Designing a minibinder against a Brevibacillus RHS repeat protein

The target is an RHS repeat domain-containing protein from Brevibacillus, possibly a single domain of it. The binding site is a stretch of strands and connecting loops, rich in tyrosines and other hydrophobic side chains.

Target sequence: MESAQGPVTSSGEPYYSNLSYEYNDQYLLRKETEIHSFPVNLSGYKSQITERTYEYTNAQLYSITENFGGKTRTQTFPAYDSYGVQPTQISLTGIELESGKTDVLNFSLEIDNQGQVKSQTYPNGSKVTYEYDTLGRVLTESFRHQGATRCECQSKC

The starting binder has 64 residues: SSDKVPYLNLARLILQNPEKARDYLLKRGFTEEEFEEVLSIVRRAKKEGRDIGKAVEIFVHKNR

Co-folded model of the target and the binder:
Amino acid sequence: MESAQGPVTSSGEPYYSNLSYEYNDQYLLRKETEIHSFPVNLSGYKSQITERTYEYTNAQLYSITENFGGKTRTQTFPAYDSYGVQPTQISLTGIELESGKTDVLNFSLEIDNQGQVKSQTYPNGSKVTYEYDTLGRVLTESFRHQGATRCECQSKC
Amino acid sequence: SSDKVPYLNLARLILQNPEKARDYLLKRGFTEEEFEEVLSIVRRAKKEGRDIGKAVEIFVHKNR
Repeated sequence: MESAQGPVTSSGEPYYSNLSYEYNDQYLLRKETEIHSFPVNLSGYKSQITERTYEYTNAQLYSITENFGGKTRTQTFPAYDSYGVQPTQISLTGIELESGKTDVLNFSLEIDNQGQVKSQTYPNGSKVTYEYDTLGRVLTESFRHQGATRCECQSKC
Repeated sequence: SSDKVPYLNLARLILQNPEKARDYLLKRGFTEEEFEEVLSIVRRAKKEGRDIGKAVEIFVHKNR
């Protein structure tokens, strides 16, 4: 393999990349395929393939399933704002938890009339609330912790 | 990746209910002229079989 010292990208970047798209009968994105090929030592290359599949229910995006290296993550959108544009509930599956277990992680969002996030509730029930200035910059970020409100925080709460 | 979700849904809203899409865009600081422009862009993209969500994304980045 004397020629295996051929083209090598700096900093581990891919030698070749390809992105392709498939659309459904309503001209909405159905699938993305992303291929990145990397040099492997002196003898060849290997490819990393990511596929994202978009599924629609009642003419609205319901899920995105991502397959990367044979591992699957799914993001679903059980609820939207009153226009059906921005998700207000998001569920993630296939995410490895700190304990090493995979579980369903549910988030909810409250959106103001200008499309800004007023609050986000995390899977454990903790909540962040935002205030904005007239330029749309975050003024305050307030975090309400999901915690023991009886025993451990009686004097601090 | 997942930051494309609102653009896909907005493109659908523009096609299926342009009056509601207008209300959505005006409340978010877009002008009447910008609404008329994106409506034309999305309708043309659909007619030509192009990605309508991408058409909205390009429009938003151009005007914001």

All structures and outcomes here come from a predictive model rather than measurement, and real binding may differ. Each mutant is compared with the parent sequence, meaning the best design so far.

Mutating valine 5 to glutamate is predicted to be severely damaging. Val5, in the binder's N-terminal loop, rests against the target's Leu61, Phe77 and Pro87, whereas the mutant finds no reliable binding mode. Placing a carboxylate among these nonpolar groups probably costs hydration with nothing in return.

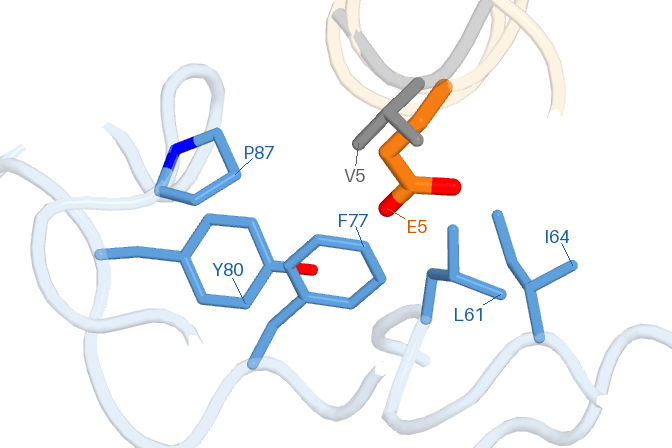
Valine 5 to glutamate, overlaid on the parent's pose near target Leu61, Phe77 and Pro87, with the old side chain gray, the new one orange and target residues blue. These views use one predicted model apiece and draw its polar contacts as dashes; the discussion ignores those that don't recur across predictions.

Leucine 10 to tryptophan, together with arginine 28 to leucine, underperforms badly in silico. In the parent, Leu10 of helix 1 touches target Val85, and Arg28 of helix 2 lies against target Gln114. The mutant cannot be placed with confidence, and either the added bulk or the lost charge could be responsible.

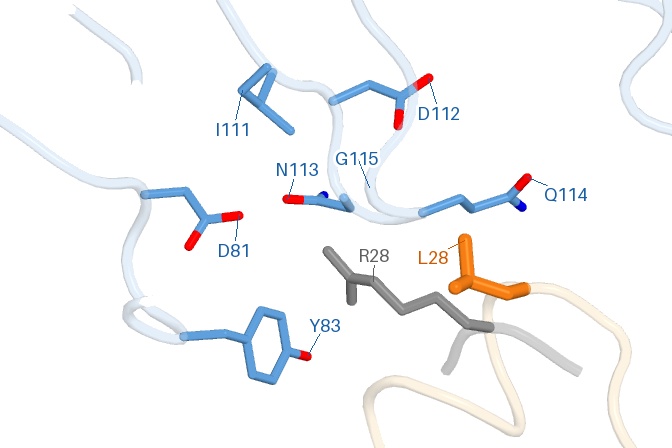
Arginine 28 to leucine, with target Asp81, Asn113 and Gln114.

With leucine 8 to valine and tyrosine 24 to aspartate, predicted affinity falls steeply. The binder's loop residue Leu8 normally meets target Tyr54, while Tyr24 in helix 2 covers target Tyr83 and Val85. Both mutations remove nonpolar surface, which may explain why no convincing complex forms.

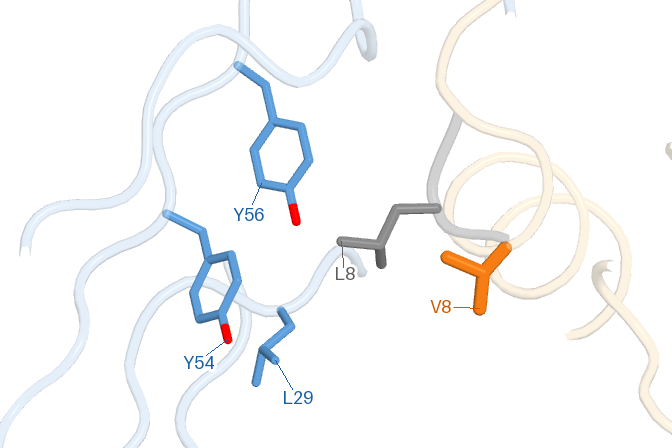
Leucine 8 to valine, with target Leu29, Tyr54 and Tyr56.

Leucine 10 to aspartate is predicted to destabilize the complex greatly, leaving no dependable model. A charged group is a poor partner for target Val85, and aspartate may also weaken helix 1 itself.

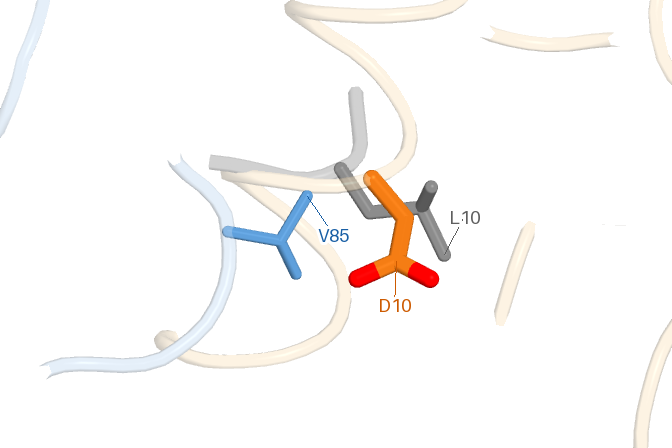
Leucine 10 to aspartate, with target Val85.

Lysine 46 to leucine, in helix 3, is predicted to be tolerated, with no real gain. Either side chain leans on target Tyr27, suggesting that the contact needs only a hydrocarbon chain. The parent sequence stays.

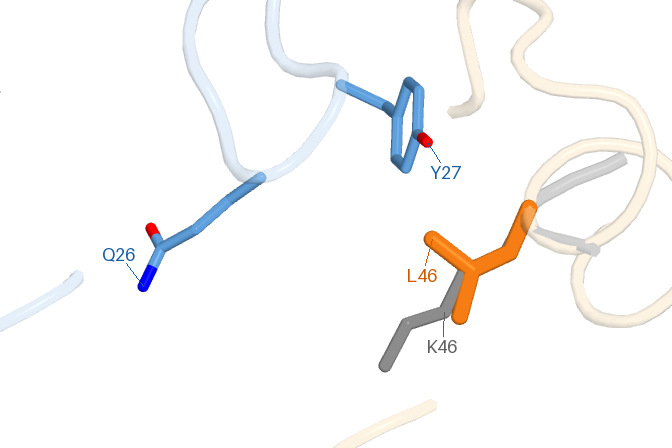
Lysine 46 to leucine, with target Gln26 and Tyr27.

The mutant combining leucine 8 to phenylalanine with leucine 13 to valine underperforms in silico. Its position on the target is uncertain, whereas the parent's Leu8 meets target Tyr54 and its Leu13, in helix 1, grazes target Tyr83 and Val85. A rigid ring may fit poorly, or valine may suit the helix less well.

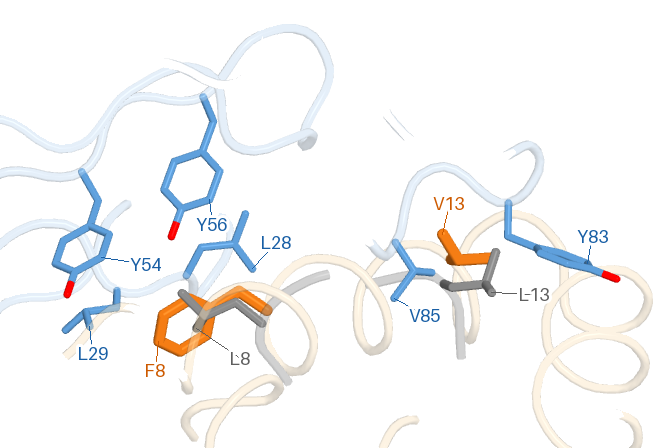
Leucine 8 to phenylalanine and leucine 13 to valine, with target Tyr54, Tyr56, Tyr83 and Val85.

Leucine 8 to methionine is predicted to be advantageous. Met8 keeps the contact with target Tyr54 and also reaches Tyr56, plausibly because a long, unbranched chain can adapt to aromatic rings. This mutant becomes the parent sequence.

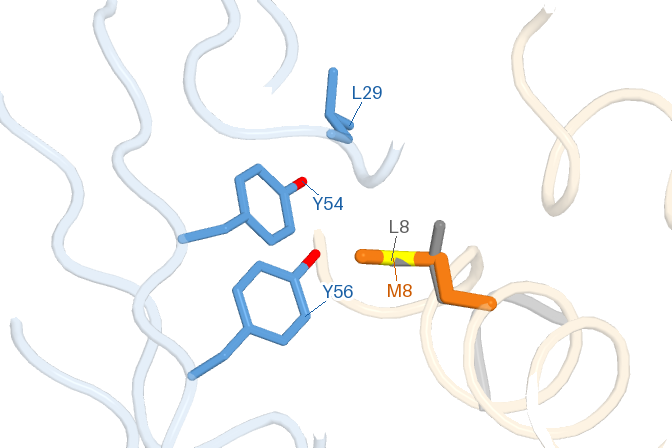
Leucine 8 to methionine, with target Leu29, Tyr54 and Tyr56.

Arginine 12 to glutamate, paired with tyrosine 24 to aspartate, is predicted to be highly damaging. Arg12 in helix 1 had touched target Ala59 and hydrogen-bonded to its backbone, and Tyr24 had covered target Tyr83 and Val85. No trustworthy arrangement remains. The aspartate is common to two poor mutants, but neither isolates it.

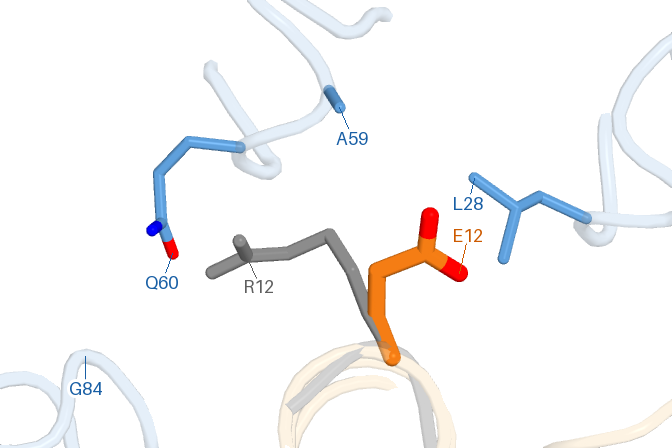
Arginine 12 to glutamate, overlaid on the parent's pose near target Leu28, Ala59 and Gln60.

Tyrosine 24 to valine makes predicted affinity fall sharply, with no well-defined complex. Hydrophobicity alone therefore seems insufficient here: valine is probably too short to span target Tyr83 and Val85 as the ring does.

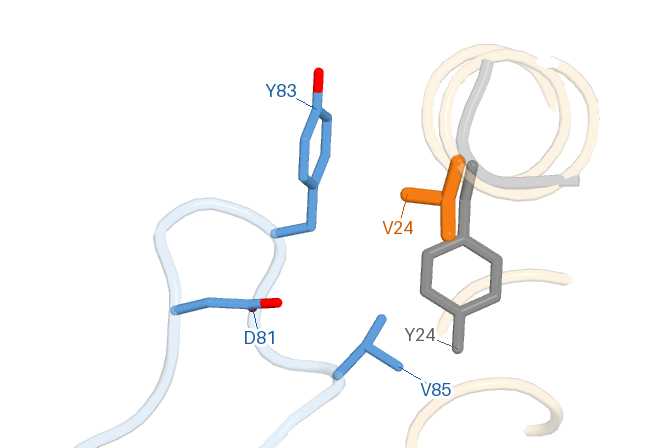
Tyrosine 24 to valine, with target Asp81, Tyr83 and Val85.

Asparagine 9 to leucine is predicted to destabilize the complex severely. Asn9, just before helix 1, sits against target Val85 and hydrogen-bonds to its backbone. Leucine is similar in size but its side chain cannot make that bond, a likely reason the mutant fails to dock convincingly.

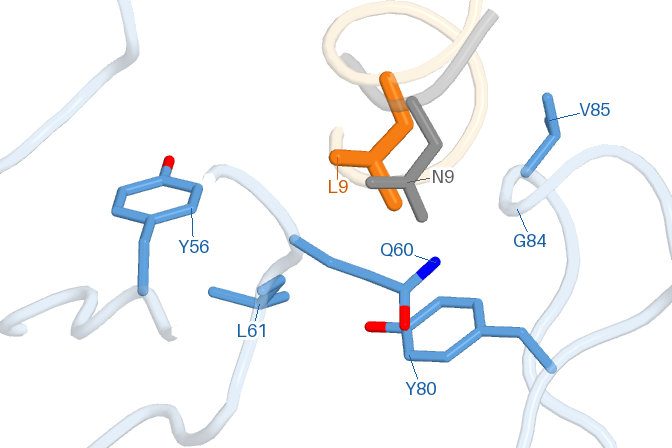
Asparagine 9 to leucine, with target Leu61, Tyr80, Gly84 and Val85.

Proline 6 to phenylalanine underperforms in silico, and its placement is unreliable. Pro6 only brushes target Val85 and Gln86, so contacts explain little. Its ring may instead hold the binder's loop in a useful shape.

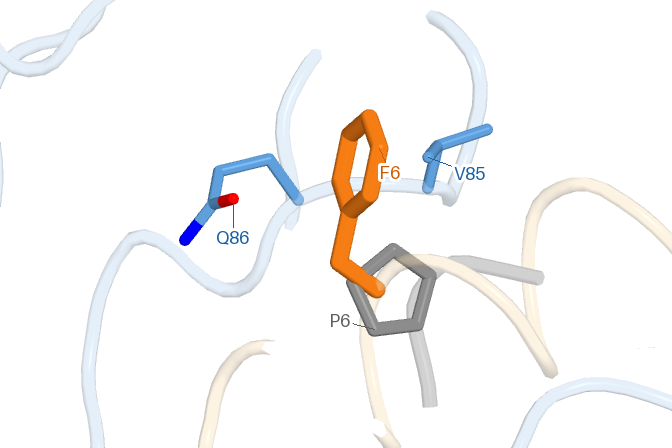
Proline 6 to phenylalanine, with target Val85 and Gln86.

Lysine 46 to leucine, now with isoleucine 52 to valine, is predicted to stabilize the complex. Leu46 lies against target Gln26 and Tyr27, where the lysine in this parent only skimmed Tyr27. Val52 in helix 4 retains isoleucine's contact with target Leu28 and adds packing and a backbone-to-backbone hydrogen bond with Tyr27. Binder Arg12 also gains a bond to the backbone of target Gly84. Since Leu46 alone was neutral in an earlier parent, the smaller valine may be what allows a closer approach. Both mutations are carried forward.

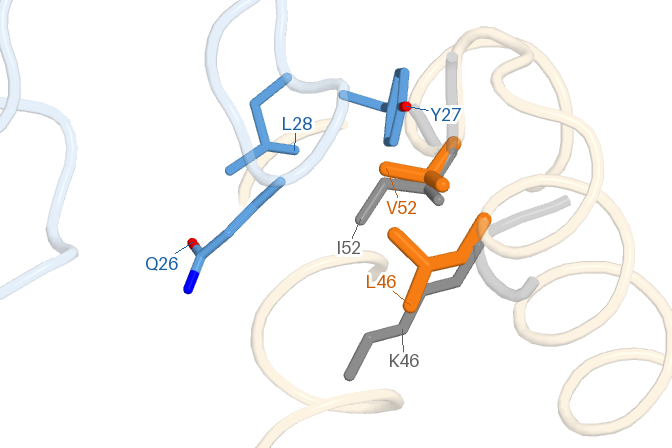
Isoleucine 52 to valine and lysine 46 to leucine, with target Gln26, Tyr27 and Leu28.

Serine 1 to asparagine plus leucine 46 to tyrosine is predicted to be neutral. The binder's first residue trades glancing contact with target Ile64 and Gln75 for glancing contact with target Arg52. Tyr46 meets target Gln26 and Tyr27 just as leucine does, so the parent sequence is retained.

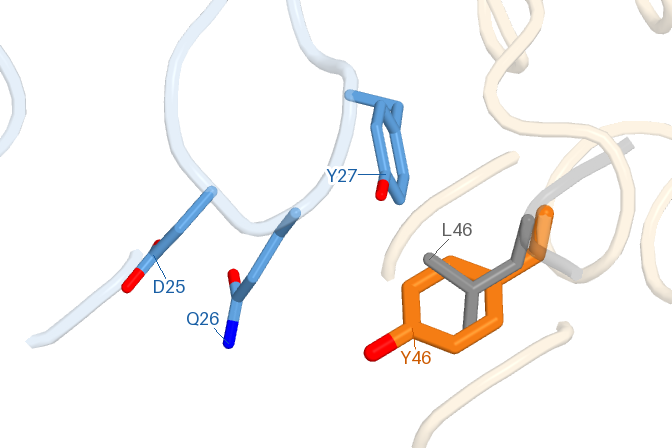
Leucine 46 to tyrosine, with target Asp25, Gln26 and Tyr27.

Arginine 12 to glycine outperforms the parent in silico. The hydrogen bonds to the backbone of target Ala59 and Gly84 disappear, and binder Leu46 loses target Tyr27. In exchange, binder Leu15 settles on target Gln26 and Leu28, and binder Gln16 on Ala59. Removing a long side chain apparently lets helix 1 lie closer, and Gly12 is kept.

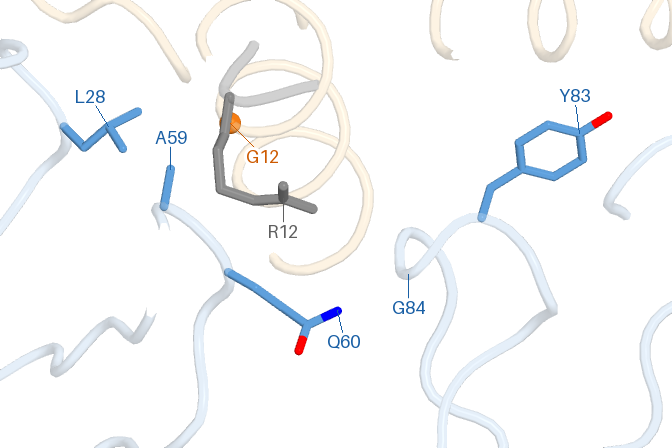
Arginine 12 to glycine, with target Leu28, Ala59 and Gly84.

Leucine 13 to serine is predicted to be damaging. Leucine's light touch on target Tyr83 and Val85 is lost. Binder Asp23 also gives up its hydrogen bond and packing with Tyr83, although binder Lys27 now meets that ring. Even a marginal hydrophobic contact may help position its neighbors.

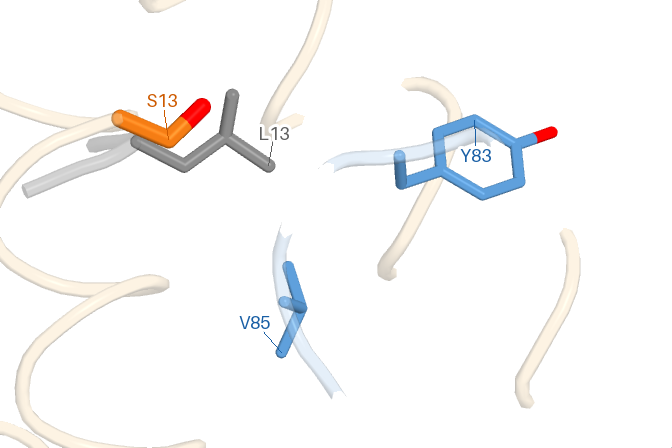
Leucine 13 to serine, with target Tyr83 and Val85.

With tyrosine 24 to phenylalanine and valine 52 to proline, predicted affinity falls a long way. Phe24 still covers target Tyr83 and Val85 and adds Gln86. Pro52 touches target Tyr27 but loses Leu28 and the backbone hydrogen bond, consistent with proline having no amide hydrogen. The binder shifts: its Lys4 loses a salt bridge to target Glu32, its Val5 leaves target Leu61 and Phe77 to bond with Gln86, and its Ser2 reaches target Tyr130 and Tyr132. Proline is a plausible cause, but the missing hydroxyl may matter too.

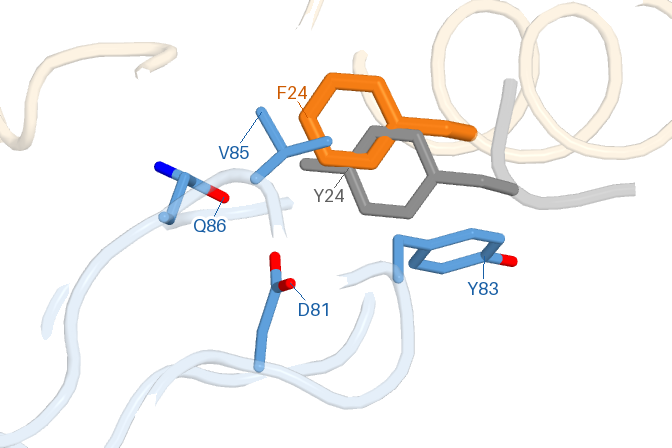
Tyrosine 24 to phenylalanine, with target Asp81, Tyr83, Val85 and Gln86.

Aspartate 3 to asparagine, together with lysine 20 to serine, raises predicted affinity. Asp3 had no lasting partner, while Asn3 rests on target Tyr130. Ser20 in helix 2 preserves lysine's contact with target Tyr83. The N-terminal loop rearranges, giving up binder Lys4's salt bridge to target Glu32. Val5 moves from target Leu61 and Phe77 to Ile111 and Gln86, hydrogen-bonding to the latter through its own backbone, and Met8 fills the vacated patch. A neutral residue 3 may favor this arrangement, though neither mutation is tested alone. Both enter the parent sequence.

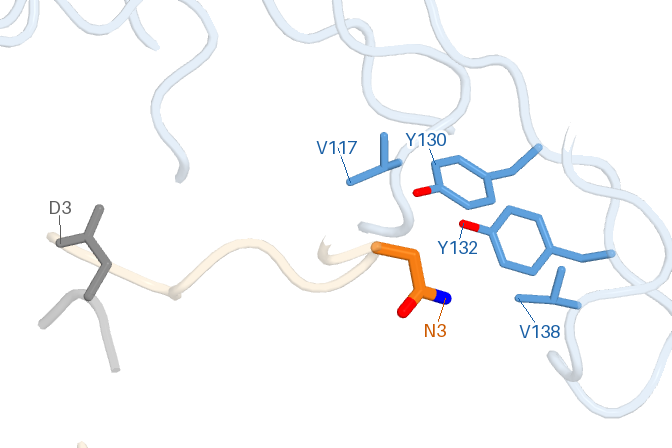
Aspartate 3 to asparagine, with the previous binder overlaid on the new pose near target Tyr130 and Tyr132.

Methionine 8 to glutamine is predicted to destabilize the complex. Met8 had nestled against target Leu61, Phe77 and Pro87, with a backbone-to-backbone bond to Val85. Gln8 instead hydrogen-bonds to target Tyr56, and the loop reverts: binder Val5 returns from Gln86 to Leu61 and Phe77, Lys4 regains target Glu32, and Asn3 leaves Tyr130. A polar amide seems ill suited to the patch that methionine occupies.

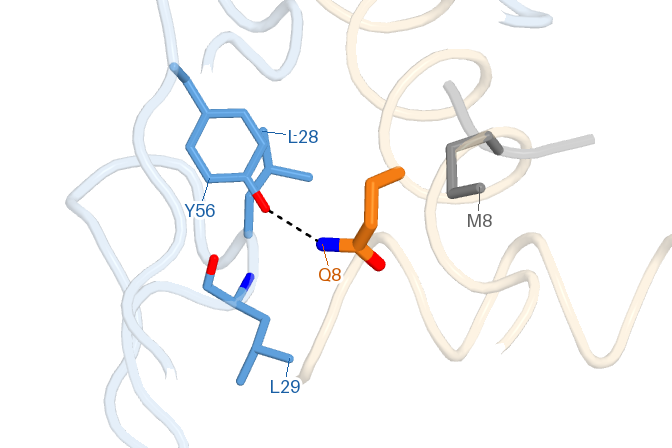
Methionine 8 to glutamine, with the previous binder overlaid on the new pose near target Leu28, Leu29 and Tyr56.

The best design overall carries Asn3, Met8, Gly12, Ser20, Leu46 and Val52. It far outperforms the starting binder in silico, and its interface is predicted with confidence.

Final sequence: SSNKVPYMNLAGLILQNPESARDYLLKRGFTEEEFEEVLSIVRRALKEGRDVGKAVEIFVHKNR

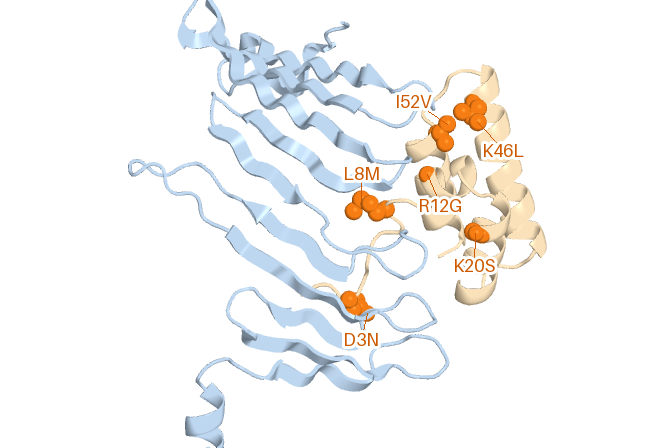
The final complex, with the target pale blue, the binder pale orange and side chains that differ from the start as orange spheres.

The predictions favor a binder built around the target loop containing Tyr83 and Val85. Binder position 9 suits asparagine, which in the final model hydrogen-bonds to target Tyr80 and the backbone of Leu61, Gly84 and Val85. Position 24 suits tyrosine, which covers target Tyr83 and Val85 and hydrogen-bonds to Asp81 and Gln86. Beside it, binder Arg28 forms a salt bridge with Asp81, though its contribution is never isolated.

The models also prefer nonpolar side chains at binder positions 5 and 8, with flexible methionine at 8 against target Leu61, Phe77 and Pro87, along with proline at 6 and leucine at 10 and 13. Glycine at 12 appears to make room for helix 1. Near target Tyr27 and Leu28, valine at 52 supplies compact packing and a backbone hydrogen bond, while position 46 is permissive. The predictions argue against negative charge at 5 or 10, polar replacements at 8 or 13, leucine at 9, a small side chain at 24 and, less certainly, proline at 52.